User: The target is a GOLD domain-containing protein from Flavobacteriaceae: MKKYLLACLATLLLSCSVNDDDSLSSYQTLLPIESVDIPDTFELGEIYTITLFYIKPTNCHSFSDIYYSKDQNERTVSIISTVYTNTNCYEINATTEASFNFKATDPGVYKFMFWNGKDENNEDIYLNYDIPVIE

The starting design is a 73-residue minibinder: DNPLYEQLSPAEQAELEREAELKRPEIVAGLEEGQPYFRIRFSDKVARVRASLNDNGDIELYVLGILDAKKRQ

Predicted structure:
Amino acid sequence: MKKYLLACLATLLLSCSVNDDDSLSSYQTLLPIESVDIPDTFELGEIYTITLFYIKPTNCHSFSDIYYSKDQNERTVSIISTVYTNTNCYEINATTEASFNFKATDPGVYKFMFWNGKDENNEDIYLNYDIPVIE
Amino acid sequence: DNPLYEQLSPAEQAELEREAELKRPEIVAGLEEGQPYFRIRFSDKVARVRASLNDNGDIELYVLGILDAKKRQ
Repeated sequence: MKKYLLACLATLLLSCSVNDDDSLSSYQTLLPIESVDIPDTFELGEIYTITLFYIKPTNCHSFSDIYYSKDQNERTVSIISTVYTNTNCYEINATTEASFNFKATDPGVYKFMFWNGKDENNEDIYLNYDIPVIE
Repeated sequence: DNPLYEQLSPAEQAELEREAELKRPEIVAGLEEGQPYFRIRFSDKVARVRASLNDNGDIELYVLGILDAKKRQ
């Protein structure tokens, strides 16, 4: 005699989901770049890894993406972080890094502007690098 | 949740949206290249945004930073 069918039905009906899908509340913001590793020059058509060093302020900050916008020869760069708001957040100030690849496709000089936060007057600070392209 | 956008007045929100629409060709070109980040000047401010297109082709913005336009003395 097969009695397995009754046991399977009984156990499946007890699996009541009381776990609300508590989506983490979050928003995104820019984090300052503390320093960079970038070449002094580019060779036209070559690919370079540019490394950004930044501080993760709390355990609630998670790397999301690199803010990268171009306007002519200018490149403005920052760190995009997700910030979770429905958990316990505490200060960690962890130094970390992110990197991206860059290909120099135009002759002349690239101006990289790495956002370094705001000064005491709430004005933006940039780490500026003028990188000439050779050949 | 888009808290920096929500800090803008309704008039500033409308100006940002109008200025974004004026940049539509640049935004579409950037999105096609996988470059969704832009600066948009509106009033005496600059917004640093992530842009996307919704199903209707409308530009949607996530405001990552609002910077005052620099003044040189």

Where do they meet?

Expert: Mostly along strands of the target. Binder Y37 and L64 lie against target Y67 and I80, binder R50 and Y62 hydrogen-bond to target Q28, and binder L67 reaches target D124. All structures and binding effects here are computed, and none is measured.

User: Which binds more tightly, the starting binder or a candidate with D1->F?

Expert: The starting binder is predicted to, so it remains the parent sequence, the design on which candidates are built. Its loop residue D1 only grazes target S26 and Y27. The phenylalanine candidate has no reliable pose, and such light contacts don't explain the loss.

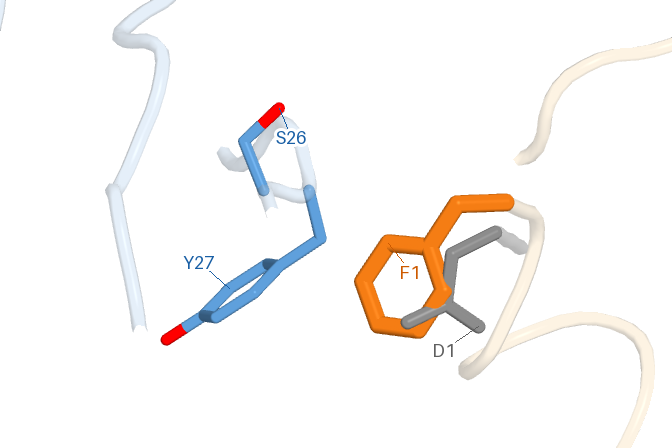
D1->F near target S26 and Y27, with the old side chain gray, the new one orange and target residues blue. In every panel, a dashed line is a polar contact in that particular model; the text counts only contacts that most of the models share.

User: Is L64->I predicted to bind more strongly?

Expert: No, predicted binding is far weaker. L64, on the binder's third strand, nestles among target Q28, L30, Y67 and I80. Isoleucine is just as greasy but branches nearer the backbone, and its failure to give a dependable pose suggests that shape matters here.

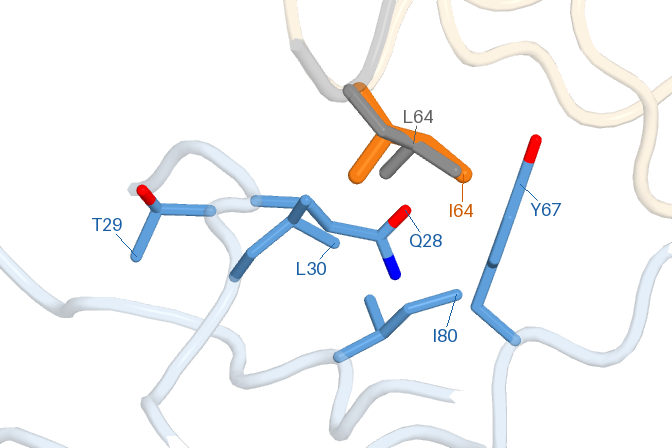
L64->I with target Q28, L30, Y67 and I80.

User: Which way does Y37->F shift affinity?

Expert: Sharply downward, by prediction. Y37, on the binder's first strand, rests against target D65, Y67 and I80 and hydrogen-bonds to D65. Phenylalanine lacks only the hydroxyl, yet the binder's placement becomes uncertain, so that bond probably matters.

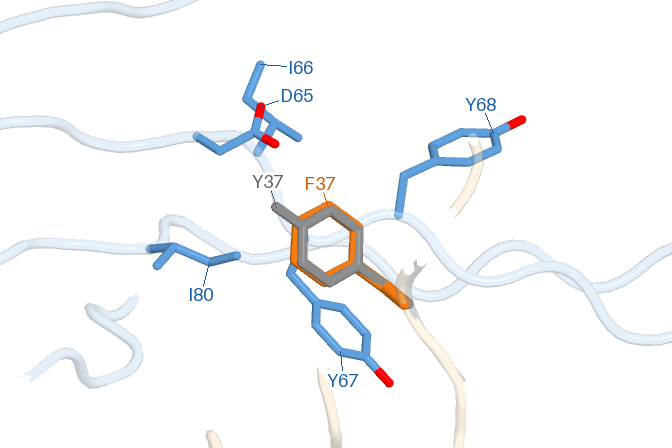
Y37->F with target D65, Y67 and I80.

User: What's the verdict on K70->Q?

Expert: Indifferent: no real change is predicted, and the parent sequence stays. Neither residue makes a lasting target contact from this binder loop, which may be why removing the charge matters little.

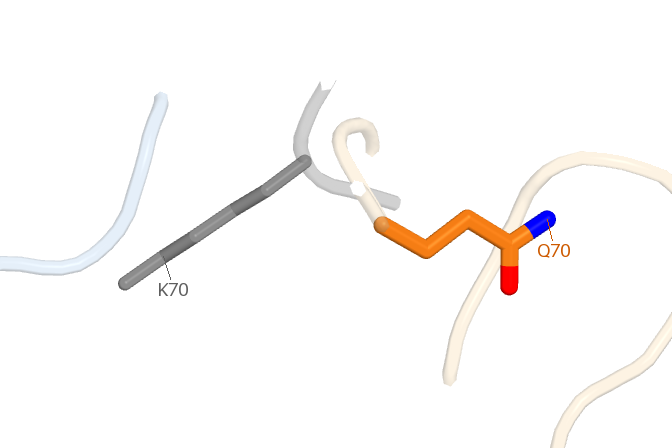
K70->Q, with no target residue close enough to draw.

User: Compare R48->V/L64->V with the parent sequence. Which binds more tightly?

Expert: The parent sequence is expected to. R48, on the binder's second strand, leans on target Y67 and hydrogen-bonds to Y126, while binder L64 also touches target Y67. Two short valines may fail to reach those partners, but no trustworthy pose emerges and the blame can't be divided.

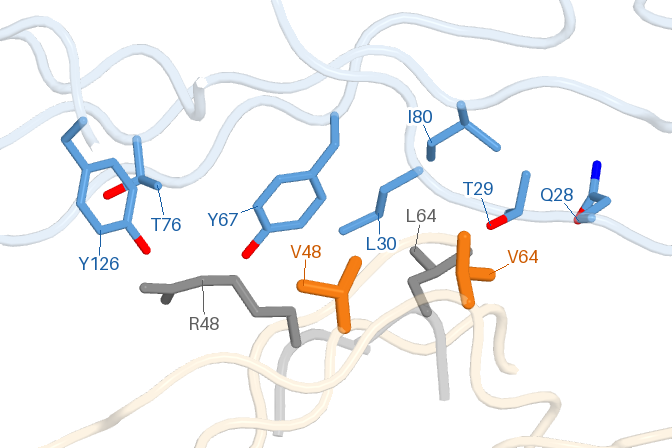
R48->V/L64->V with target Q28, L30, Y67, I80 and Y126.

User: Does Y37->T strengthen binding?

Expert: No, modelled binding is much weaker, with no settled pose. Threonine has a hydroxyl, but is probably too short to bond to target D65 or cover Y67 and I80 as tyrosine does.

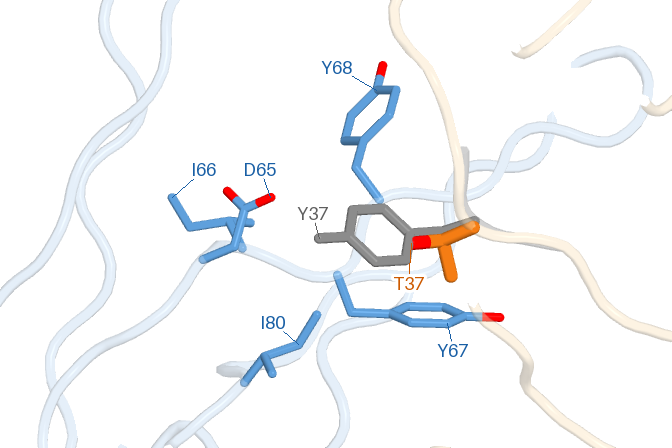
Y37->T with target D65, Y67 and I80.

User: Predict the direction for Y37->V.

Expert: Downward; computed affinity drops steeply, and the bound arrangement is unclear. Valine generally suits strands, but offers neither a hydrogen bond to target D65 nor a broad ring to set against Y67 and I80.

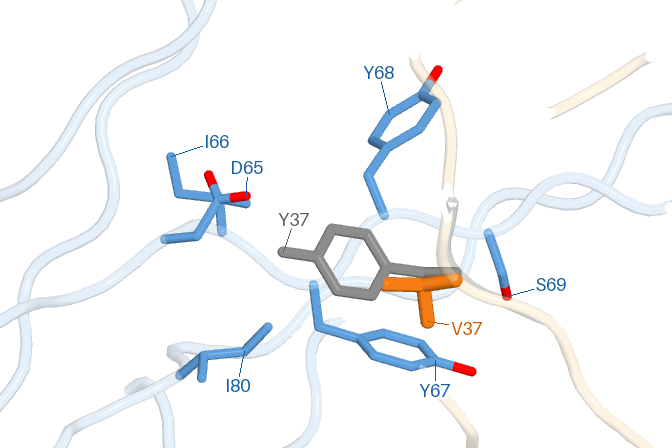
Y37->V with target D65, Y67, S69 and I80.

User: What's the verdict on Y62->V?

Expert: Very unfavorable: far weaker predicted binding. Y62, on the binder's third strand, lies along target Q28 and hydrogen-bonds to its backbone. Valine likely loses both interactions, though its pose is too uncertain to show this.

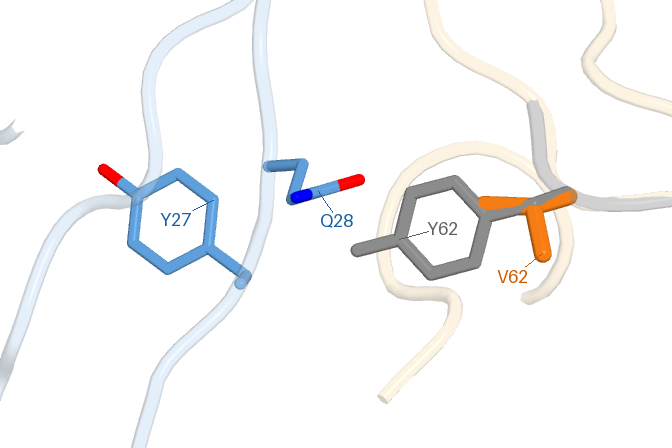
Y62->V beside target Y27 and Q28.

User: Which holds the target better, Y37->L or the parent sequence?

Expert: The parent sequence, by a wide predicted margin. Leucine yields no convincing pose, suggesting that hydrophobic bulk near target Y67 and I80 cannot replace a ring bearing a hydroxyl for D65.

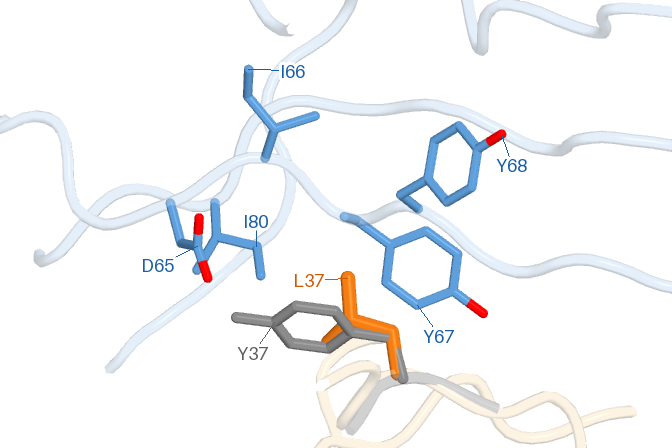
Y37->L with target D65, Y67 and I80.

User: Is L64->Q expected to bind more strongly?

Expert: No, it is expected to bind far more weakly, and cannot be placed reliably. A polar amide probably suits the greasy surface of target L30, Y67 and I80 much less than leucine does.

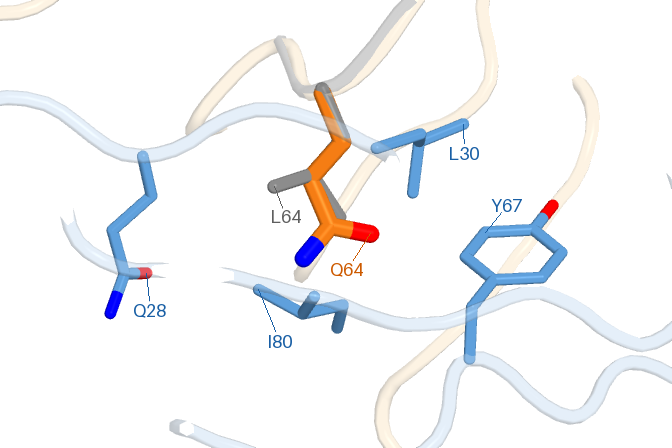
L64->Q with target Q28, L30, Y67 and I80.

User: Which way does R48->F move affinity?

Expert: Strongly upward in the prediction, making this candidate the parent sequence. The binder gives up arginine's hydrogen bond to target Y126, keeps its contact with Y67 and adds L30 and T76. An aromatic ring seems to fit this largely nonpolar patch better. Binder R39 also gains a backbone hydrogen bond to target Y67, a salt bridge with E74 and a hydrogen bond to T76.

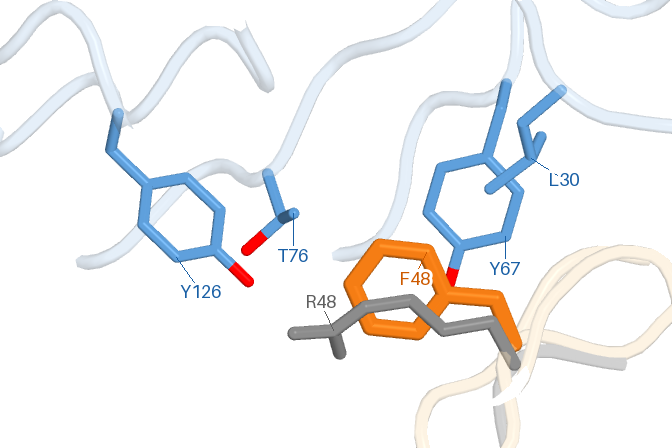
R48->F with target L30, Y67, T76 and Y126.

User: What's the verdict on V49->Y?

Expert: Unfavorable: much weaker computed binding. V49, on the binder's second strand, hardly meets target Y67, so lost contacts don't explain it. The bulky tyrosine might disturb the binder's own fold, but there is no firm pose to judge from.

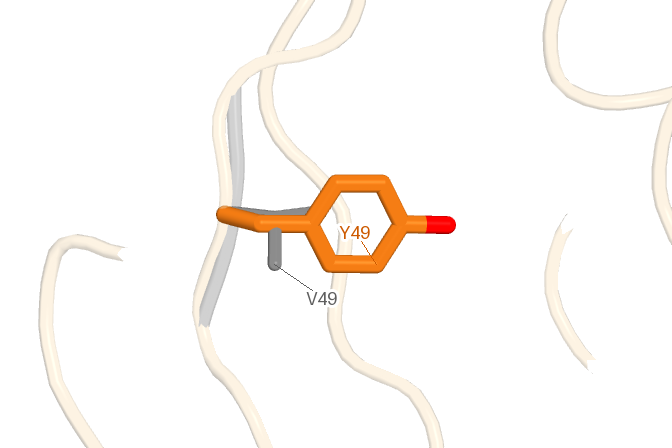
V49->Y, with no target residue close enough to draw.

User: Which binds more tightly, D1->T/Y62->L or the parent sequence?

Expert: The parent sequence is predicted to, by far. Binder T1 only brushes the target, as D1 does, while L62 loses the hydrogen bond to target Q28 and most of the packing there. The binder shifts, and its L64 leaves Q28 too. Given Y62->V, losing the tyrosine is the likelier cause, though this pair doesn't isolate it.

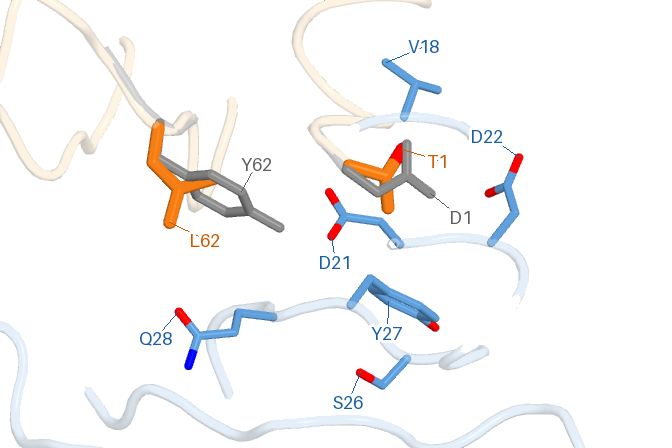
D1->T/Y62->L with target V18, D22, S26, Y27 and Q28.

User: Does R39->K/L67->F bind more strongly?

Expert: Yes, by prediction, and both substitutions enter the parent sequence. On the binder's third strand, F67 keeps leucine's contacts with target W115 and D124 and adds L30. On the first strand, K39 retains target T76 but loses the salt bridges with D71 and E74 and the backbone bond to Y67. Binder D68 also loses a backbone bond to target D124. The extra packing may outweigh these losses, but this candidate can't separate the two effects.

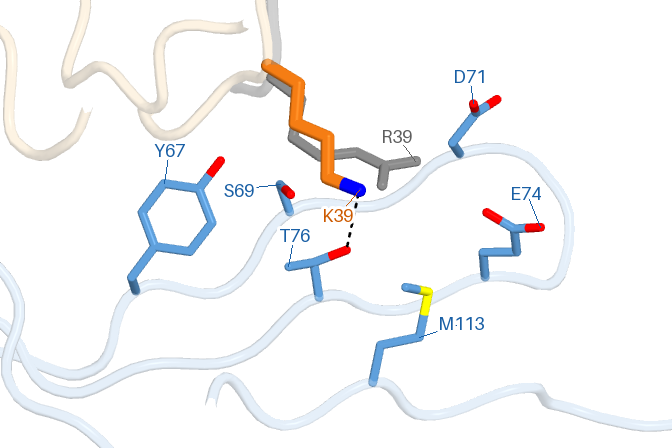
R39->K with target Y67, D71, E74 and T76.

User: Predict the direction for D68->N.

Expert: Upward; modelled affinity rises, and N68 is carried forward. On the binder's third strand, D68 merely skims target D124. N68 hydrogen-bonds to the backbone of target N121, and both rests on N122 and pairs backbones with it. Removing a negative charge near target E123 and D124 plausibly allows a closer approach. Binder K39 also regains its backbone bond to target Y67, and binder F67 reaches target K118.

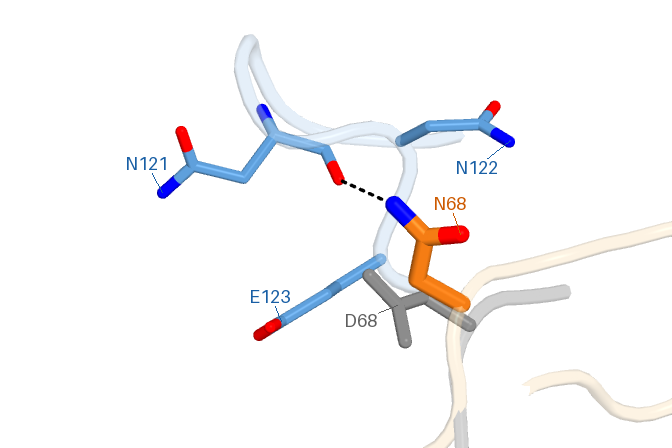
D68->N with target N121, N122 and E123.

User: What's the verdict on G30->A/K39->A?

Expert: Unfavorable: predicted binding weakens, so neither is kept. Position 30, in the binder's second helix, has no persistent target contact either way. A39 keeps the backbone bond to target Y67 but loses T76. The pose moves: binder R72 gains target M113 and Y126, but binder F67 leaves K118, and binder N68 loses its bonds to N121 and N122. The missing lysine is a plausible cause, though G30->A could contribute.

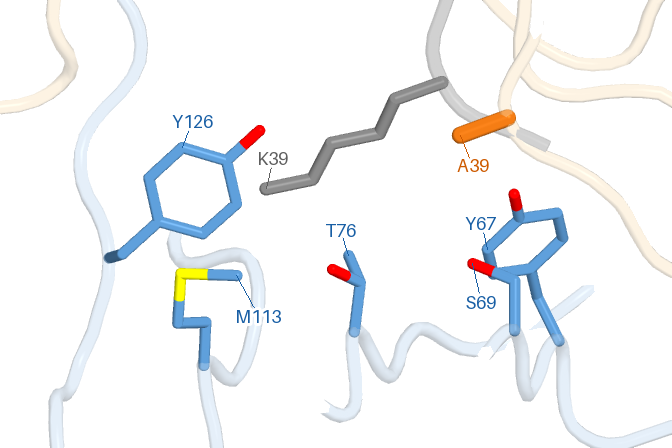
K39->A with target Y67, T76, M113 and Y126.

User: Compare F67->L with the parent sequence. Which binds more tightly?

Expert: The parent sequence, in the prediction, so F67 stays. Leucine keeps target D124 but loses L30, W115 and K118. New hydrogen bonds from binder L64 and N68 apparently don't compensate, and N68 gives up its earlier ones. This reversal supports a contribution from the ring itself.

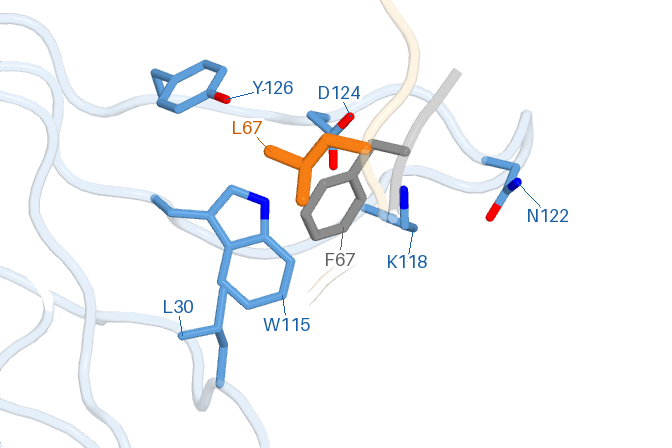
F67->L with target L30, W115, K118 and D124.

User: Which design comes out best overall?

Expert: The one carrying R39->K/R48->F/L67->F/D68->N: DNPLYEQLSPAEQAELEREAELKRPEIVAGLEEGQPYFKIRFSDKVAFVRASLNDNGDIELYVLGIFNAKKRQ

It is predicted to bind far better than the start, with a confidently modelled interface.

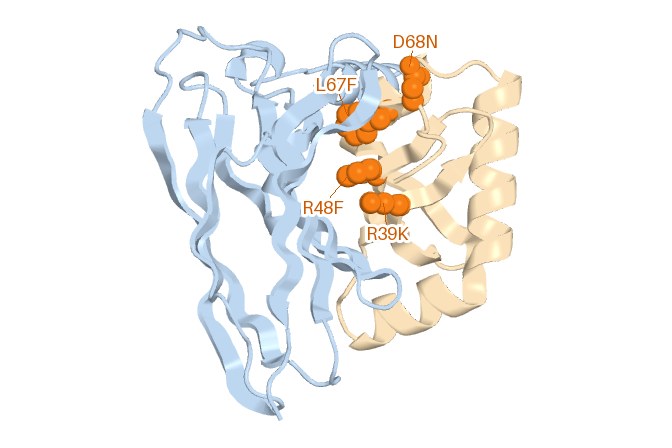
The final complex, with the target pale blue, the binder pale orange and the side chains of R39->K/R48->F/L67->F/D68->N as orange spheres.

User: What does this target want from a binder?

Expert: The predictions favor a closely fitted nonpolar core over target L30, Y67 and I80, supplied by binder Y37, F48 and L64, with binder F67 extending it toward target W115. Around it they favor well-placed hydrogen bonds: binder Y37 to target D65, binder Y62 to target Q28, and a neutral N68 to the target's N121 and N122 loop. A long polar side chain at binder position 39, reaching target T76, also looks useful, though it is never tested alone.

They disfavor replacing the binder's tyrosines at 37 and 62, even with phenylalanine at 37, as well as isoleucine or glutamine at 64, leucine in place of the ring at 67, and the aromatic substitutions tried at 1 and 49.